The target is a helix-turn-helix transcriptional regulator from Prevotellaceae, shown here as what may be just one domain of the protein.

Target sequence: MGVLLKSIRKILVELIDRIDSGECATTDEQERMFLDLCTMIADKERRVSKYEACRYLNMSRAKFDRYVSEGRIPHGRKSPGFKELSWSLAELDSCKLNKC

The site is a largely hydrophobic helical surface bordered by charged residues and a loop. A 91-residue minibinder faces it with two helices.

Starting binder: NNPDELSEKQLNFLYLFILLHRALALAAREIAEEDIEFAKEVLKKGKKHLKIILKKVKKETSKKAKKVIKEAKEVLKLIEEVEKEIEEKEQ

Structure prediction before any mutation:
């Protein structure tokens, strides 16, 4: 783990500690900014349905299914909130870099 | 009394939030080596948030608010420098 990741971890720990101790408070706008940042980061780990994955990769369902069978796209998995298989945006981004 | 004035606790939050963006901006240099589009998103989000913060605190006069303003300006400058570095590498 690099020095920059250690710095991020330290800042997050301090933020949590100060919230728990009541030394921090937020306005509605500050909460929205924090959630906006967290949402951006979580989009890399956000899970999507096959339909959404196909749209994200700009490919047909038939091509997507073929790439999964060939191992070019990871096999989907069941996760909370999905009736069918799901993929993370991080998994789909890795396929983009390998020209899926 | 002044609806535009931030409490000390709210300034504490902003200061840590700005430092988080500083760390993310520094990390963006490394992120760009593997995911240049995500690095750009990190930097764009930082600029958006820091501009909002500066609009809210720019007229504040307390010592803690001045520290927040200074740090926000420094991090905004850092973000713009990193964006320029990333743009130059794309050429």
């Amino acid at each position: 783990m690099g020095v920059l990741l250690k710095s991020i971890r330290k800042i997050l720990v301090e933020l949590i500690d100060r919230i728990d101790s009541g030394e921090c408070a937020t306005t509605d706008e500050q909460e929205r900014m924090f959630l906006d940042l967290c949402t951006m980061i979580a989009d890399k780990e956000r899970r999507v349905s096959k339909y959404e994955a196909c749209r994200y990769l700009n490919m047909s369902r038939a091509k997507f299914d073929r790439y999964v069978s060939e191992g070019r796209i990871p096999h989907g998995r069941k996760s909370p909130g999905f009736k069918e298989l799901s993929w993370s945006l991080a998994e789909l981004d890795s396929c983009k870099l390998n020209k899926c | 009394n002044n609806p535009d004035e931030l409490s000390e606790k709210q300034l504490n939050f902003l200061y840590l939030f700005i430092l988080l963006h500083r760390a993310l901006a520094l990390a963006a240099r490394e992120i760009a080596e593997e995911d240049i589009e995500f690095a750009k998103e990190v930097l764009k989000k930082g600029k958006k948030h820091l501009k909002i913060i500066l609009k809210k605190v720019k007229k504040e006069t307390s010592k803690k608010a001045k520290k927040v303003i200074k740090e926000a300006k420094e991090v905004l400058k850092l973000i713009e420098e990193v964006e320029k570095e990333i743009e130059e590498k794309e050429q």

Everything said here about structures and binding outcomes is computed, with nothing measured. Each round changes the binder and is compared with the working design, the best one so far.

Round 1 makes the change Q10L, and the result is a large predicted loss. In the binder's first helix, Q10 lies against target loop residues A25, T26 and T27. With leucine, the complex can no longer be modelled reliably, which suggests that this threonine-rich edge suits a polar amide better.

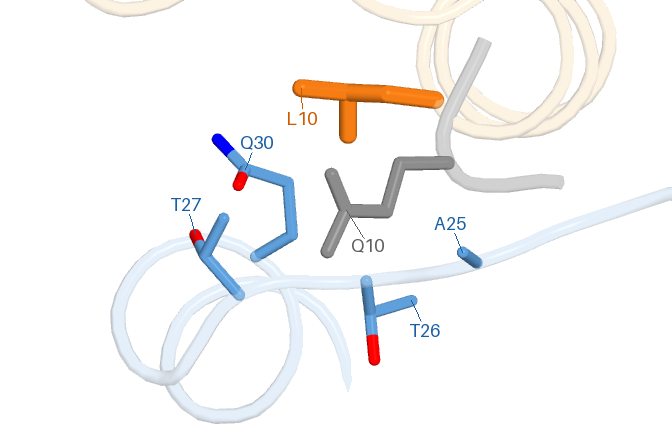
Q10L near target A25, T26, T27 and Q30, with the old side chain gray, the new one orange and target residues blue. Each close-up shows one of several predicted models, with close polar atoms joined by dashes; the text follows the consensus of the predictions, so the two can differ.

In round 2, V42W makes the modelled interface deteriorate sharply. V42, in the second helix, rests against target M40. Tryptophan leaves the binder's placement uncertain, perhaps because its indole is too bulky for the space.

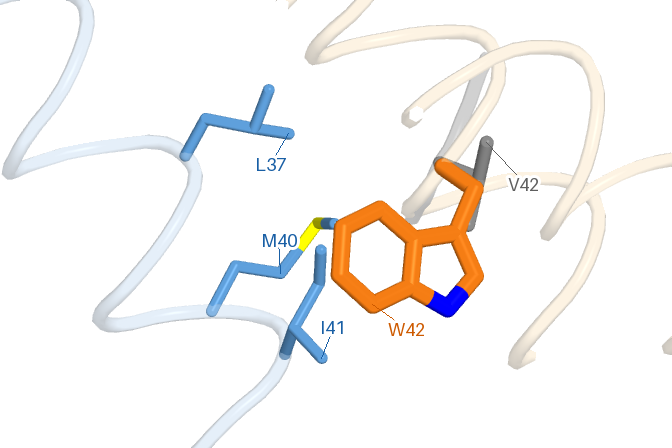
V42W, laid onto the earlier design's pose, with target L37, M40 and I41.

Round 3 tries I31F, and the score is essentially unchanged. I31, late in the first helix, has no consistent target partner, and phenylalanine only grazes target M1. The starting sequence remains the working design.

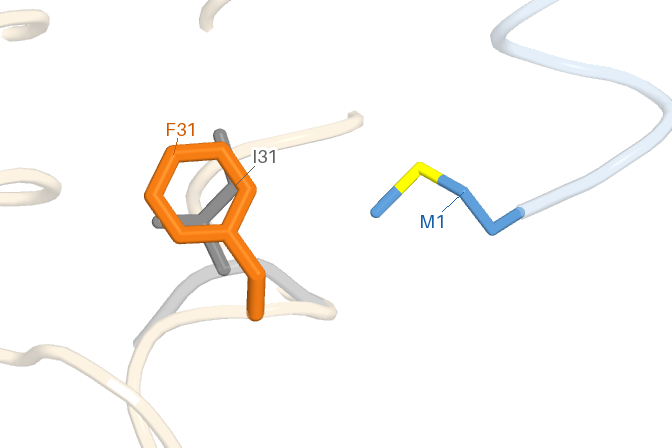
I31F beside target M1.

Round 4 pairs F17W with L26T, a combination that is inferior by the score. Binder F17 sits among target M33, F34 and L37, while binder L26 meets target L4. No dependable arrangement emerges for the variant. Either crowding by the larger ring or the loss of leucine's hydrophobic surface could be responsible.

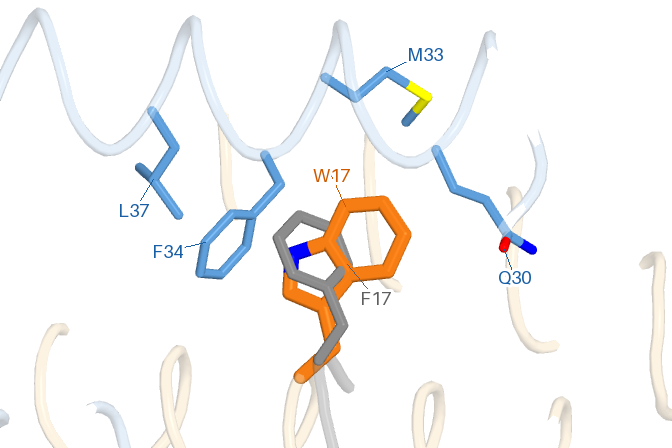
F17W with target Q30, M33, F34 and L37.

With K48Y in round 5, the modelled interface improves. K48, in the second helix, forms a salt bridge with target D36, whereas tyrosine merely brushes that residue. These contacts do not explain the gain. Y48 enters the working design.

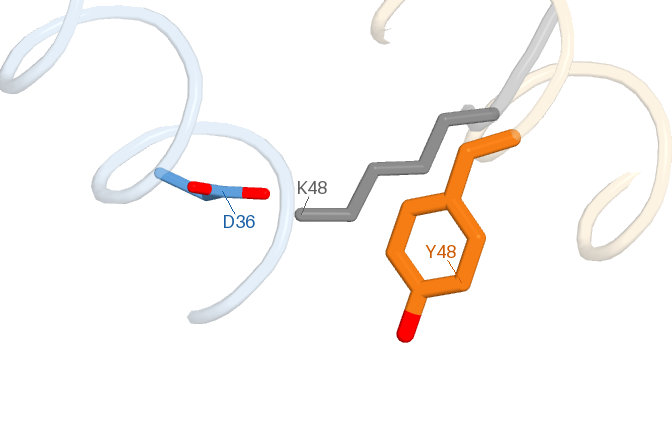
K48Y beside target D36.

Round 6 introduces H49R and gives a predicted loss. Binder H49 lies against target M33 and L37 and hydrogen-bonds to D36. Arginine keeps the hydrophobic contacts but does not engage D36, and binder K45 also loses its salt bridge to that aspartate. Leaving the carboxylate without these partners may be the cost. H49 stays for the next round.

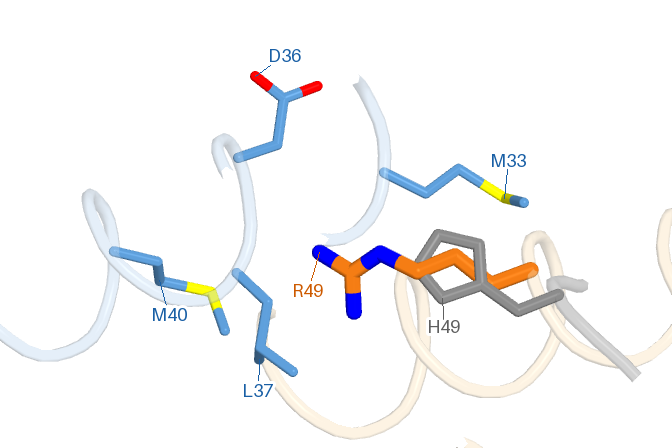
H49R with target M33, D36, L37 and M40.

Round 7 combines L16F with Y48K, and the score holds about level. Phenylalanine, in the first helix, meets the same target residues as leucine: E14, L15 and R18. Lysine restores the salt bridge to target D36. Since Y48K undoes an earlier gain, F16 may be compensating, but it is not tested alone. Neither change is kept.

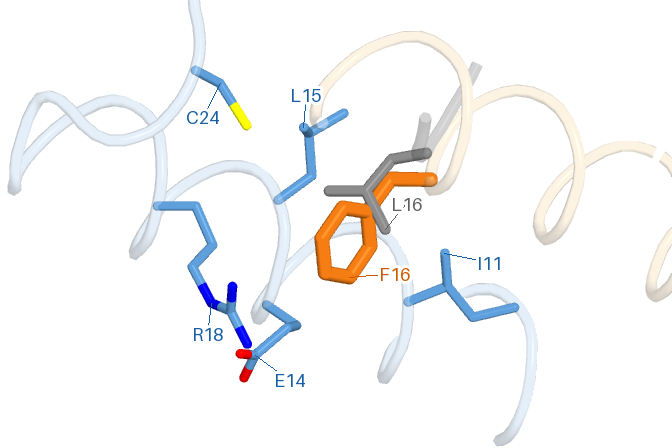
L16F with target I11, E14, L15, R18 and C24.

Q10F and F13G together, in round 8, bring a large predicted loss. Binder F13 bridges the target's helices and loop, touching L15, C24, T26, Q30 and F34. Glycine removes that ring and tends to destabilize helices, while Q10F puts a hydrophobe at the polar loop edge. The variant has no well-defined binding position, and either change could account for that.

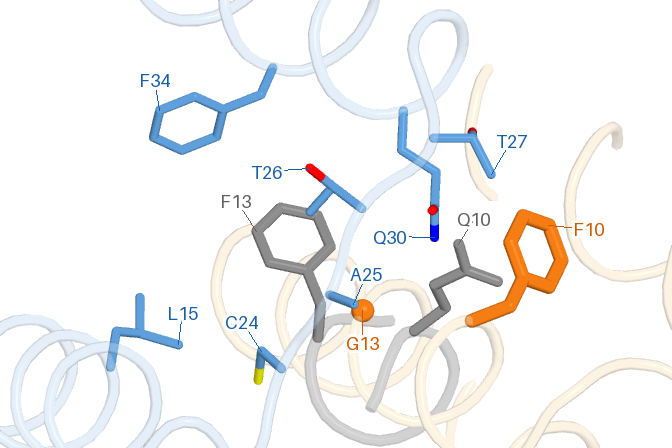
F13G and Q10F with target L15, C24, A25, T26, T27, Q30 and F34.

Round 9 makes L16Y, which is superior by the score. Tyrosine retains leucine's contacts with target E14, L15 and R18 and adds a hydrogen bond to R18. A ring tipped with a hydroxyl plausibly suits this boundary between hydrophobic and charged surface. Y16 joins Y48 in the working design.

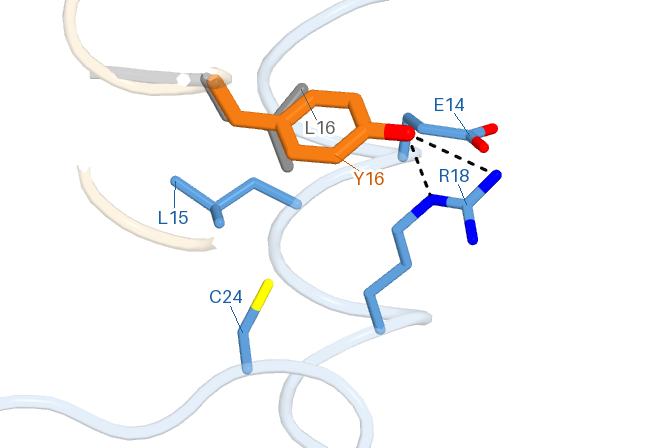
L16Y with target E14, L15, R18 and C24.

In round 10, L20A and H49R together yield a predicted gain. Binder L20 has been touching target I11, L12, F34 and L37; alanine only skims I11 and L12. R49 keeps the contacts with target M33 and L37 and this time forms a salt bridge with D36. Binder Y16 trades target E14 and L15 for C24 and a hydrogen bond to E23, and binder F17 reaches target L15.

The smaller residue may let the binder settle differently, so that arginine finds the partner it missed in round 6. However, Y16 is also new since then, so the credit cannot be assigned to one change. Both A20 and R49 are carried forward.

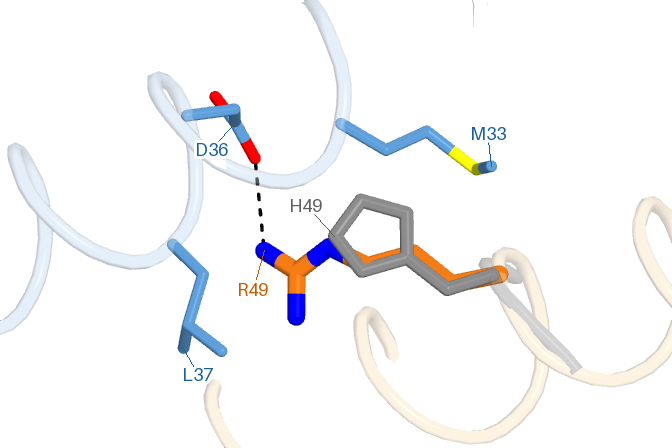
H49R with target M33, D36 and L37, the old binder laid onto the new pose.

Round 11 tests E37I with I52F, and the modelled interface is neither better nor worse. Binder position 37 has no regular target contact with either side chain. Farther along the second helix, F52 keeps isoleucine's contact with target M33 and extends to E29, while binder K45 regains its salt bridge to target D36. Added contacts need not raise the score, and the pair is set aside.

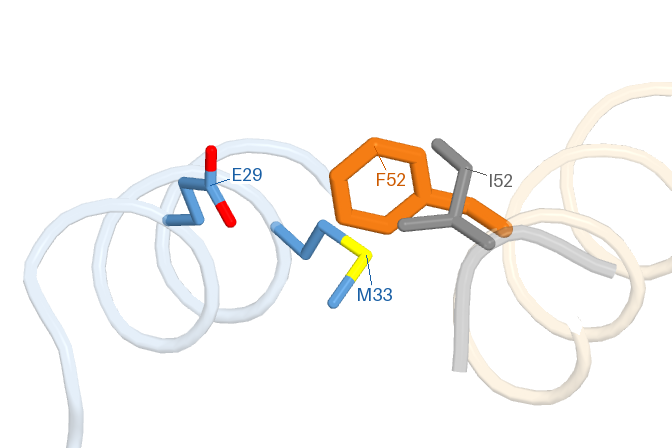
I52F with target E29 and M33.

The modelled interface deteriorates severely in round 12, with F13Q and H21F. Binder F13, which by now also touches target I19, gives way to a polar side chain, and binder H21, only lightly in contact with target L37, becomes bulkier. The prediction cannot place this variant with confidence. As in round 8, loss of the F13 ring is a likely cause, though a second change again accompanies it.

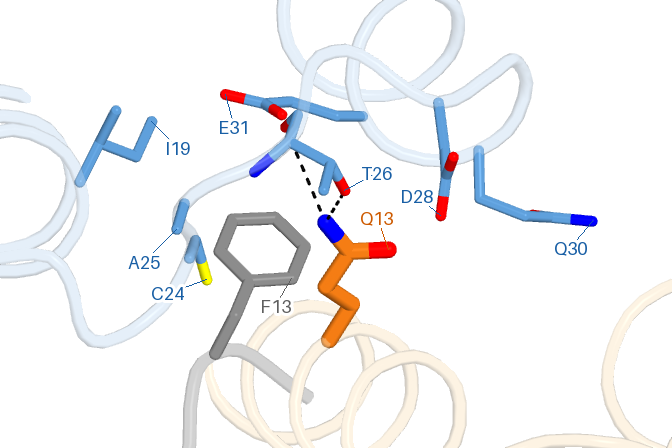
F13Q with target I19, C24, A25, T26, D28, Q30 and E31.

Round 13 makes F38V, which is far inferior by the score. F38, early in the second helix, lies against target M40 and K44. Valine holds on to neither, and the salt bridge from binder D35 to target K44 disappears too. The long ring probably secures this end of the interface, and new contacts elsewhere, such as binder L24 with target M40, do not make up for it.

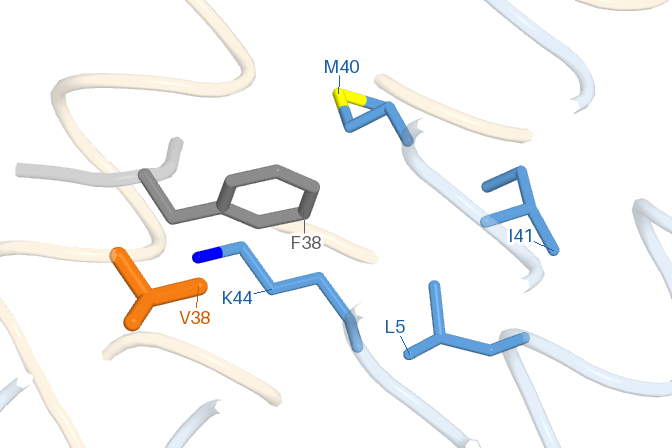
F38V with target L5, M40, I41 and K44.

I31L, in round 14, produces no appreciable predicted change. In the current working design, I31 touches target M1, and leucine reaches L4 and L5 as well. Together with round 3, this suggests a peripheral position that tolerates different hydrophobic shapes. Isoleucine is retained.

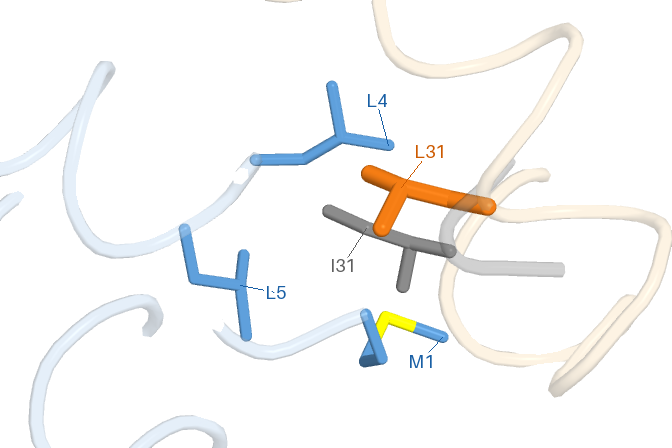
I31L with target M1, L4 and L5.

Round 15 brings R49G and a large predicted loss. Glycine has no side chain to cover target M33 and L37 or to pair with D36, and the modelled complex becomes unreliable. Both the missing interactions and a more flexible second helix may contribute.

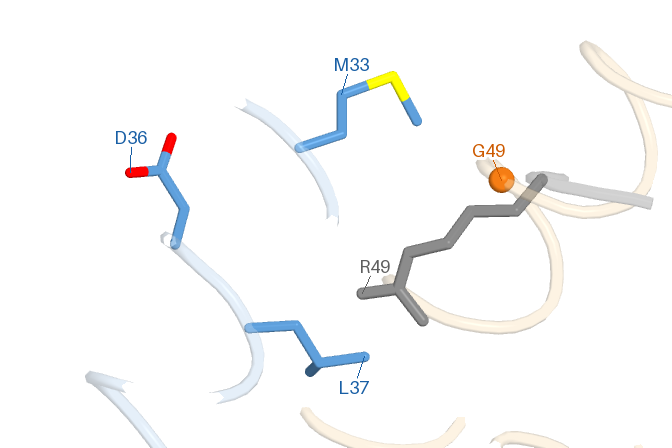
R49G with target M33, D36 and L37.

With Q10E and I31Y in round 16, the modelled interface deteriorates. Glutamate keeps glutamine's contacts with target A25 and T27 and adds T26. Tyrosine leaves target M1, lying against K44 and hydrogen-bonding to D93 instead. A negative charge near the target's acidic D28 and E29 could be unfavorable, but the contacts do not settle which change is at fault. Neither is adopted.

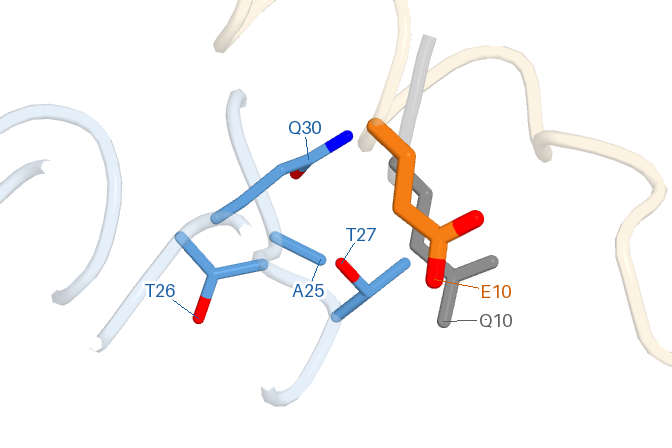
Q10E with target A25, T26, T27 and Q30.

The best design overall is the one from round 10, carrying L16Y, L20A, K48Y and H49R. It is far superior to the start by the score, and its interface is predicted with confidence.

Final binder: NNPDELSEKQLNFLYYFILAHRALALAAREIAEEDIEFAKEVLKKGKYRLKIILKKVKKETSKKAKKVIKEAKEVLKLIEEVEKEIEEKEQ

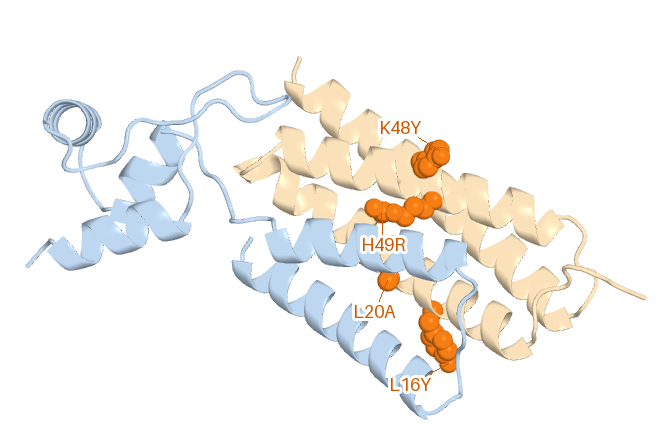
The whole final complex, with the target pale blue, the binder pale orange and side chains that differ from the start as orange spheres.

The predictions favor a binder that covers this target's hydrophobic surface with aromatic rings: F13 between target L15, I19 and F34, F17 against M33, F34 and L37, and F38 against M40 and K44. The F38 ring has the most direct support, since the other two were only changed in pairs. Along the target loop, binder K9 and N12 hydrogen-bond to the backbone, and neutral, polar Q10 fares better than any replacement tried.

At the charged borders, the models favor tyrosine at binder position 16, hydrogen-bonded to target R18 and E23. Position 49 appears to need a side chain that both covers target M33 and L37 and engages D36, as arginine does in the design with A20 and Y16. Salt bridges from binder D35 to target K44 and from binder K56 to target E29 flank the site. Tyrosine is preferred at position 48 for reasons the contacts leave unclear, and position 31 accepts several hydrophobes.

The predictions argue against leucine at position 10, tryptophan at 42, glycine at 49, and giving up the rings at 13 and 38. They also caution against judging a change by the contacts it adds, or assuming it will behave the same way once other positions have changed.